The target is a DUF4242 domain-containing protein from Clostridia.

Target sequence: MKVVIQFCIDADIIDCPEHVIDRLTYYQNEFIDWLFDKKNDHPYWVIENGKKILCCYRSEAFVEWLNRFVLKDSPQKAAVVEKEITTWDENLPLIFF

Starting nanobody, numbered sequentially along the chain: QVQLVESGGGSVQAGGSLRLSCAASGRTDSIRVMAWFRQAPGKERENVAVIWTRDGDTYYAESVKGRFTISRDNAKNTVYLQMNSLKPEDTAVYYCAAIVNAGGYYDDYKYGQYWGQGTQVTVSS

The two are predicted to dock like this:
Amino acid sequence: MKVVIQFCIDADIIDCPEHVIDRLTYYQNEFIDWLFDKKNDHPYWVIENGKKILCCYRSEAFVEWLNRFVLKDSPQKAAVVEKEITTWDENLPLIFF
Amino acid sequence: QVQLVESGGGSVQAGGSLRLSCAASGRTDSIRVMAWFRQAPGKERENVAVIWTRDGDTYYAESVKGRFTISRDNAKNTVYLQMNSLKPEDTAVYYCAAIVNAGGYYDDYKYGQYWGQGTQVTVSS
């Protein structure tokens, strides 16, 4: 099912299993906790003078996290289907990132 | 929602000290990063200091390292910037910023998710 991932000035659309959408805020919070935990290495860290200081990311980071940690044993995976859009179907589920 | 209110700005002579405060309210337990930025007249806003709310780790811009200290109280609702050995070049409006989950922004530290109103710091010779 499609979900709009809205950012400050634009959005992405992802496709993910319905059971992810049913708990979307829960998975968002788990992902953000993982993303901002300095013990976790990933490419989304902003590094200044050798230090992790914050994260720069879009929906591909969330999709990758879902597939690795939530959907690892699932036949259905999440995917990014549209990037950097400013208009979308208003009937789609939407979450702010 | 997170609201941020700065206080503690003012005028001081070079070599002096000031302590800025940033009181956070709303969804404060969701905040991952708090930071101080500053903007001098005619210049771009720049990051000054960062504190990680989960582990208390810190970062400082090279221009303030050794002189400024960012800290957070045990209640985790207030962040401070202790500014020592102030120079005229430190004159700016100082802004508190917070990040909860801000995705999609281009980050050279100019794009905090929530911002305070700013507090003026003026350092005279």

All structures and binding outcomes here are computational predictions, and none comes from an assay.

Round 1. Does A102K leave the binder's affinity intact?

Result: No, predicted affinity drops. The binder's A102, in CDR3, only grazes target C55 and Y57, and with lysine there the complex cannot be placed reliably. A long, charged side chain may be unwelcome in this spot. The starting nanobody remains the working design.

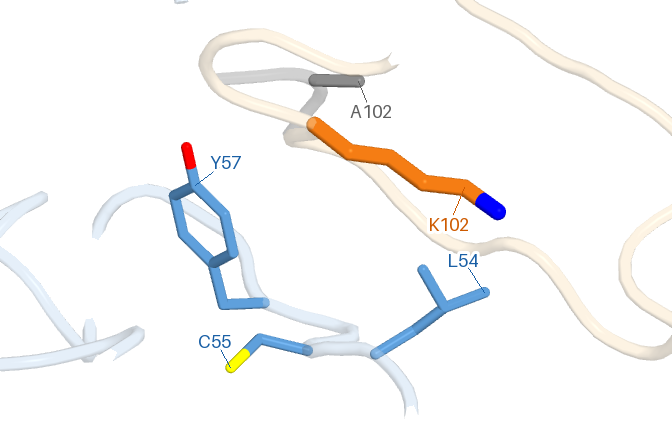
A102K near target L54, C55 and Y57, with the old side chain gray, the new one orange and target residues blue. Here and below, any dashes link polar atoms that lie close in one sampled model; the discussion ignores those that don't recur across predictions.

Round 2. Is the binder worse than the working design after W52Y+G103Q?

Result: Yes, it is predicted to bind worse. In CDR2, W52 lies against target K38, W45, K52 and I53 and hydrogen-bonds to the I53 backbone. In CDR3, G103 bonds through its backbone to target Y57. The variant's pose is uncertain, and neither mutation can be blamed alone. Both are dropped.

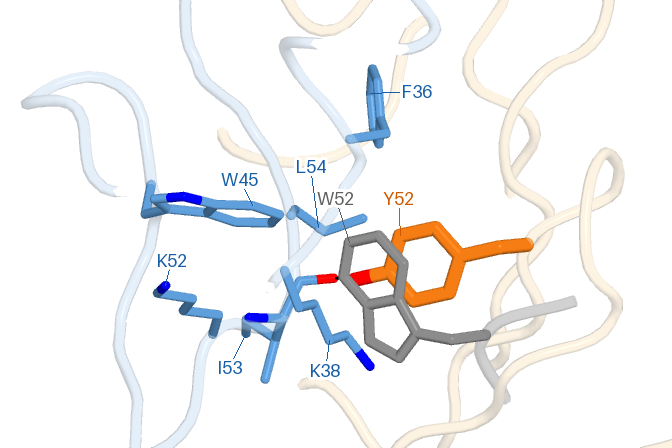
W52Y beside target F36, K38, W45, K52, I53 and L54.

Round 3. Were the binder to carry V33I, how would it fare?

Result: Likely on par with the working design. V33 in CDR1 rests against target F36. The slightly longer isoleucine keeps that contact and reaches target L54, while binder D57 settles against target K38. This hydrophobic patch seems to accept either side chain, and valine stays.

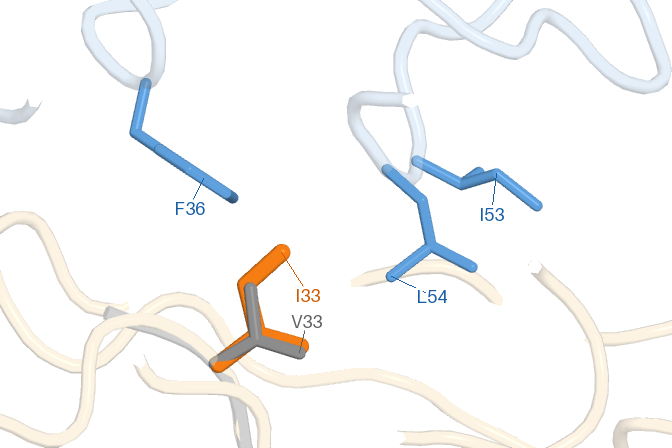
V33I beside target F36, I53 and L54.

Round 4. Consider G103R+Y106V. Does it raise, lower or preserve binding?

Result: It lowers predicted binding. Before the change, the G103 backbone bonds to target Y57, and Y106, also in CDR3, brushes target C56. Afterward no dependable pose emerges. Adding a large cation or removing an aromatic ring could each disturb the loop, and the pair is discarded.

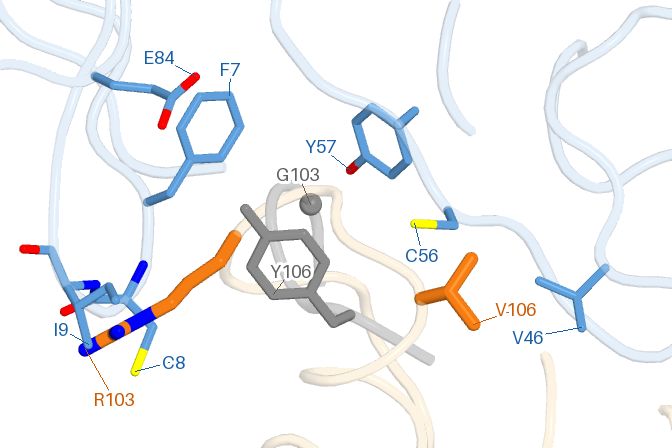
G103R+Y106V, overlaid on the earlier pose, near target C8, C56 and Y57.

Round 5. Does Y105D help or hurt?

Result: It hurts in the prediction, leaving the binder's placement unclear. Y105 has no lasting contact with the target, so contacts do not explain the loss. The tyrosine may support the shape of CDR3, and it stays.

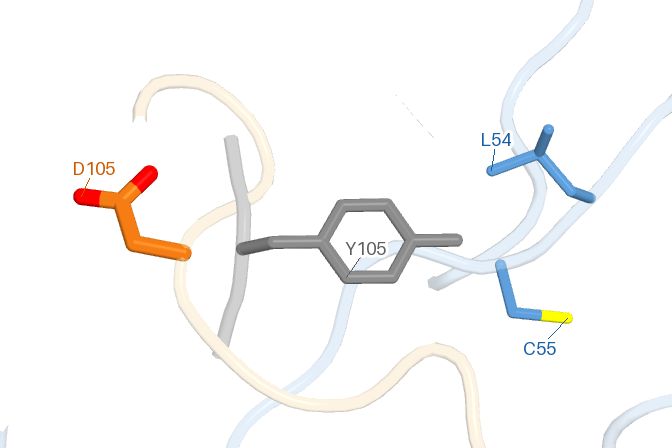
Y105D, overlaid on the earlier pose, near target L54 and C55.

Round 6. Weaker or stronger: the binder with S30T+I99N?

Result: Stronger, by prediction. Position 30 in CDR1 makes no consistent target contact as serine or threonine. In CDR3, I99 touches target F36 and L54, whereas the polar N99 keeps only F36.

The pose also shifts. Binder V100 now meets target L54 and forms a backbone-to-backbone hydrogen bond with target C55, and binder D55 gains a salt bridge to target K38. Binder R32 loses its contact with target I32, N101 its contact with target F97, and G103 its bond to target Y57. The new register may explain the gain, though neither mutation can be credited alone. Both enter the working design.

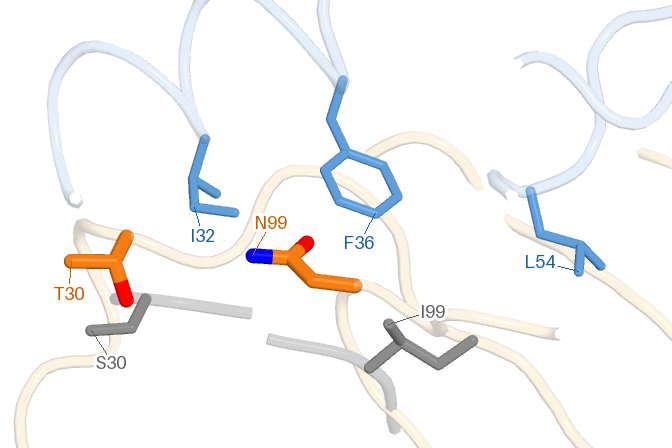
S30T+I99N with target I32, F36 and L54.

Round 7. Does R54I+G112A leave affinity intact?

Result: No, predicted affinity falls. R54 in CDR2 forms a salt bridge with target D33, while G112 in CDR3 has no regular target partner. The variant has no trustworthy pose. Isoleucine cannot replace the charge pair, a plausible cause, but alanine might also constrain the loop. Neither is kept.

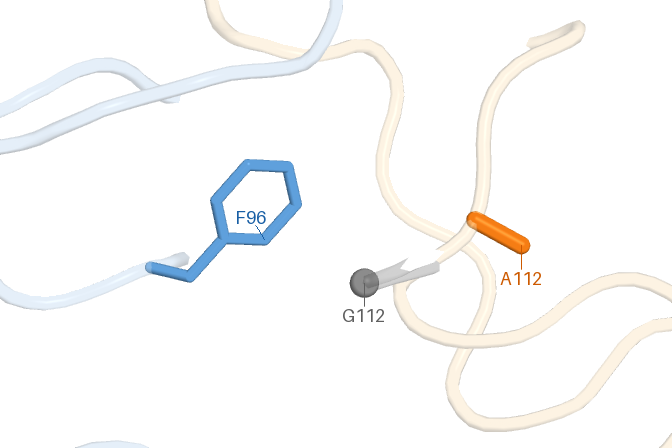
G112A, overlaid on the earlier pose, near target F96.

Round 8. Is the binder worse after G103Q?

Result: No, it is predicted to bind better. In the working design, G103 only skims target C56. Glutamine extends that light contact to target Y57 and R58, so a longer, neutral polar side chain may suit this edge, though such faint contacts explain little. Round 2 included the same mutation, but alongside W52Y and before the pose shifted. G103Q is carried forward.

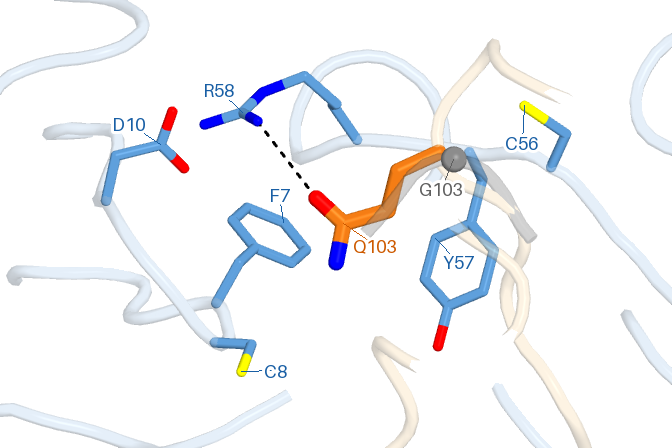
G103Q near target C8, C56, Y57 and R58.

Round 9. Were the binder to carry R54W+Y109F, how would it fare?

Result: Likely far worse than the working design, with no well-defined pose. Binder R54 now pairs with target D37, a salt bridge that tryptophan cannot make. Y109 in CDR3 has no persistent target contact at this stage. As in round 7, removing the arginine is the natural suspect, but a second mutation clouds the inference. Both are dropped.

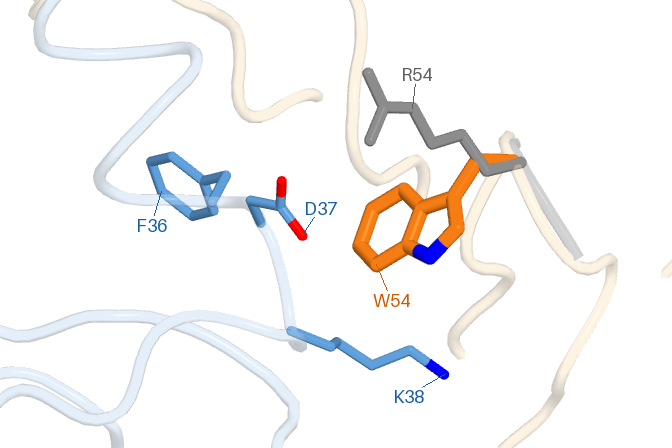
R54W, overlaid on the earlier pose, near target F36, D37 and K38.

Round 10. Consider W52Y. Does it raise, lower or preserve binding?

Result: It roughly preserves predicted binding. Tyrosine keeps the tryptophan's contacts with target K38 and I53, gives up W45 and K52, and adds F36. Its hydrogen bond goes to the backbone of target I53 instead of K52. Binder V50 gains target L54, while N99 loses target F36 and V100 its bond to target C55. Gains and losses appear to balance, and tryptophan stays.

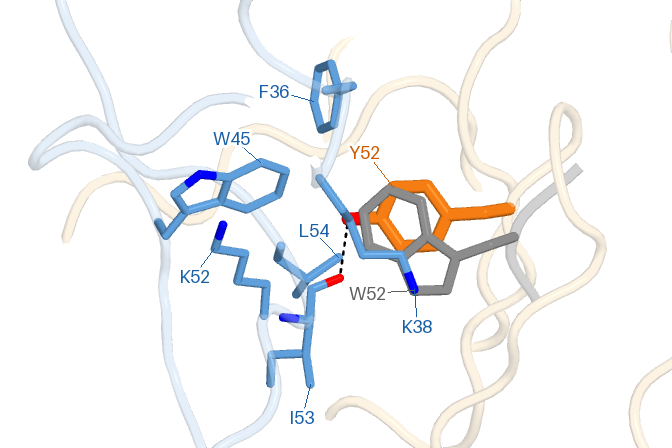
W52Y with target F36, K38, W45, K52, I53 and L54.

Round 11. Does A102L help or hurt?

Result: Neither, in the prediction. A102 now makes a backbone-to-backbone hydrogen bond with target C55 and sits against target C56. Leucine keeps both and adds target L54, while binder Y105 reaches target I9. The backbone bond may matter more than the extra hydrophobic surface. Alanine is retained.

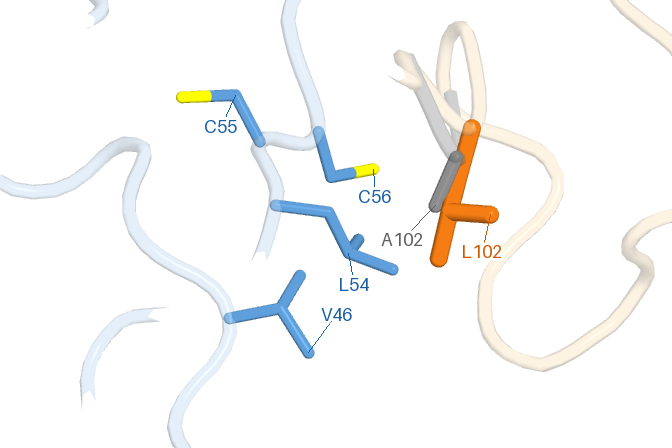
A102L beside target V46, L54, C55 and C56.

Round 12. Weaker or stronger: the binder with D57S?

Result: Much weaker, by prediction. D57 in CDR2 forms salt bridges with target K38 and K51. Serine is short and uncharged, and the variant finds no convincing pose. This single mutation suggests that the two lysines need an acidic partner, so D57 stays.

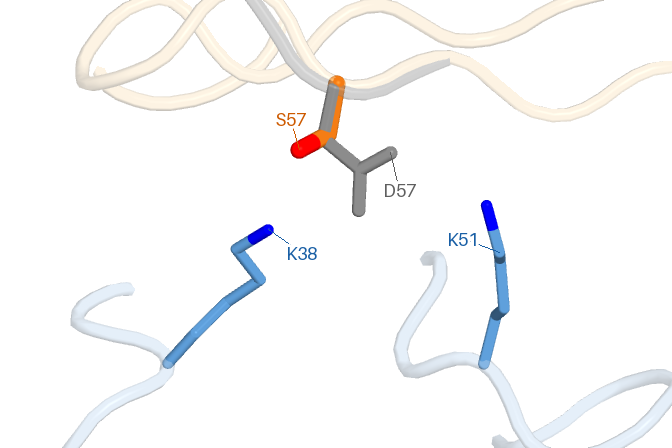
D57S, overlaid on the earlier pose, near target K38 and K51.

Round 13. Does R32H leave affinity intact?

Result: Predicted affinity actually increases. R32 in CDR1 lies against target D33 and F36 and forms a salt bridge with D33. Histidine touches both and replaces the salt bridge with a hydrogen bond. Its compact ring may fit beside F36 better than a long, flexible arginine while still satisfying the aspartate. R32H joins the working design.

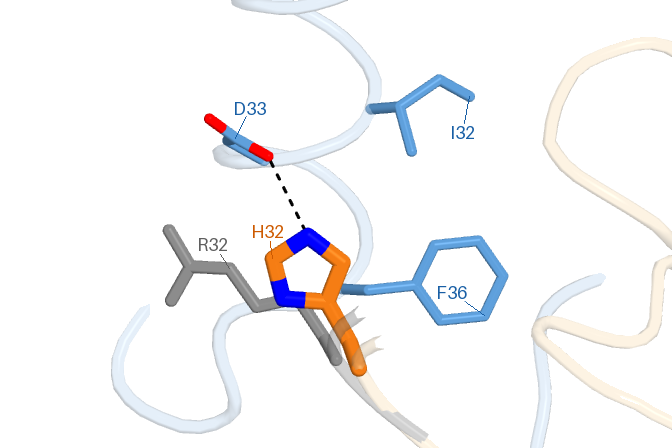
R32H beside target I32, D33 and F36.

Round 14. Is the binder worse after N99E+V100S?

Result: Yes, it is predicted to bind far worse. N99 touches target F36, and V100 lies against target L54 while bonding to the target C55 backbone. The variant cannot be positioned with confidence. The pair brings a charge to a hydrophobic patch and removes a hydrophobic side chain from it, and either could be costly. Neither is kept.

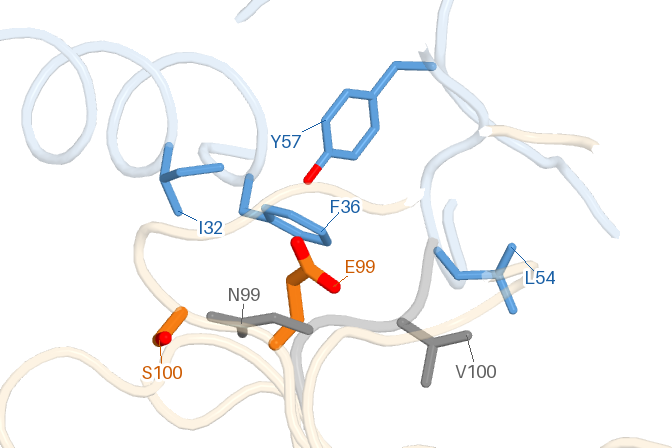
N99E+V100S, overlaid on the earlier pose, near target I32, F36, L54 and Y57.

Round 15. Were the binder now to carry W52Y, how would it fare?

Result: Likely far worse than the working design. W52 contacts target K38, W45 and K52. Tyrosine keeps only K38, adding contact with target I53 and a hydrogen bond to its backbone. Binder V50 loses target I53, Y59 loses target K51, and V100 loses its bond to target C55.

The same swap was neutral in round 10, before R32H. This time the smaller ring picks up no contact with target F36, and nothing is gained elsewhere, which may explain the difference. Tryptophan stays.

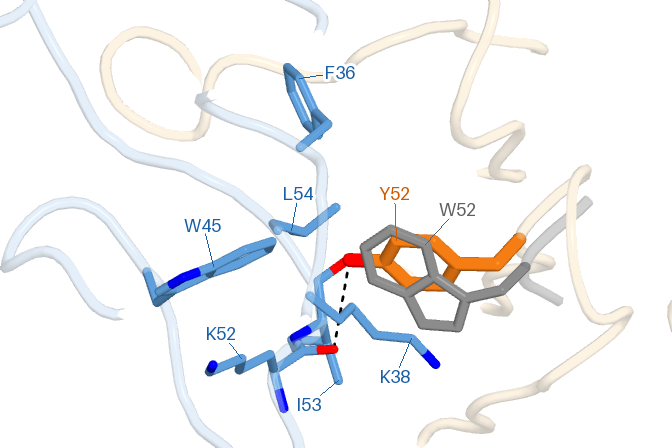
W52Y among target F36, K38, W45, K52, I53 and L54.

Round 16. Consider A102Y. Does it raise, lower or preserve binding?

Result: It leaves predicted binding about the same. Tyrosine keeps the backbone bond to target C55 but loses alanine's contact with target C56, while binder Q103 gains a hydrogen bond to the target Y57 backbone. With leucine also tolerated, lysine's cost in round 1 may reflect its charge or the earlier pose more than its size. Alanine stays.

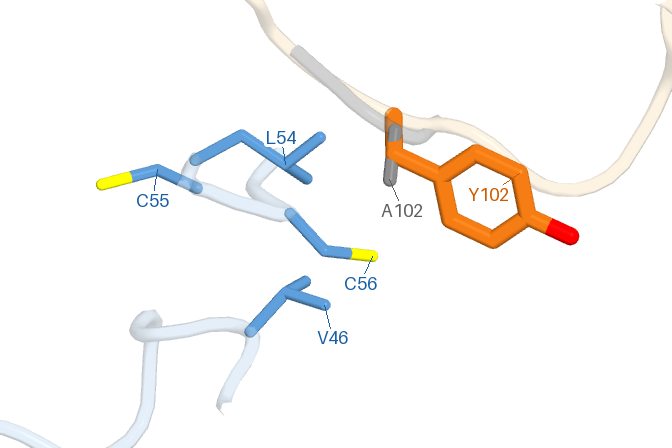
A102Y beside target V46, L54, C55 and C56.

The best design carries S30T+R32H+I99N+G103Q. It is predicted to bind far better than the starting nanobody, with moderate confidence in the modelled interface.

Final sequence: QVQLVESGGGSVQAGGSLRLSCAASGRTDTIHVMAWFRQAPGKERENVAVIWTRDGDTYYAESVKGRFTISRDNAKNTVYLQMNSLKPEDTAVYYCAANVNAQGYYDDYKYGQYWGQGTQVTVSS

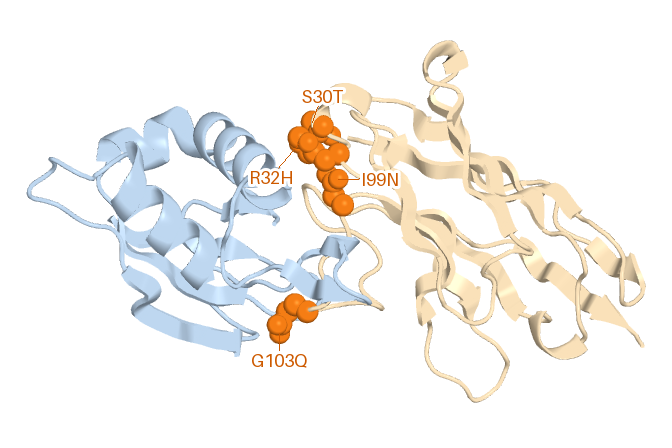
The final complex, with the target pale blue, the binder pale orange and side chains that differ from the start as orange spheres.

For this target, the predictions favor a CDR2 that combines acidic and aromatic side chains. Binder D57 pairs with target K38 and K51, supported by D55 at K38, while W52 covers target K38, W45 and K52. In CDR1, they favor histidine at 32, bonding to target D33, and a modest hydrophobic side chain at 33 against target F36.

In CDR3, the favored arrangement has the backbones of V100 and A102 bonded to target C55, with the valine against target L54, a neutral asparagine at 99 beside target F36, and glutamine at 103 reaching target R58. Extra uncharged bulk at 33 or 102 brings no predicted gain.

The predictions argue against removing the charge at binder position 57, shrinking W52 to tyrosine in the final design, and introducing lysine at 102 or aspartate at 105, though those last two were tried only in the starting design. Less certainly, because the mutations came in pairs, they discourage replacing R54, placing arginine at 103, or making positions 99 and 100 acidic and polar.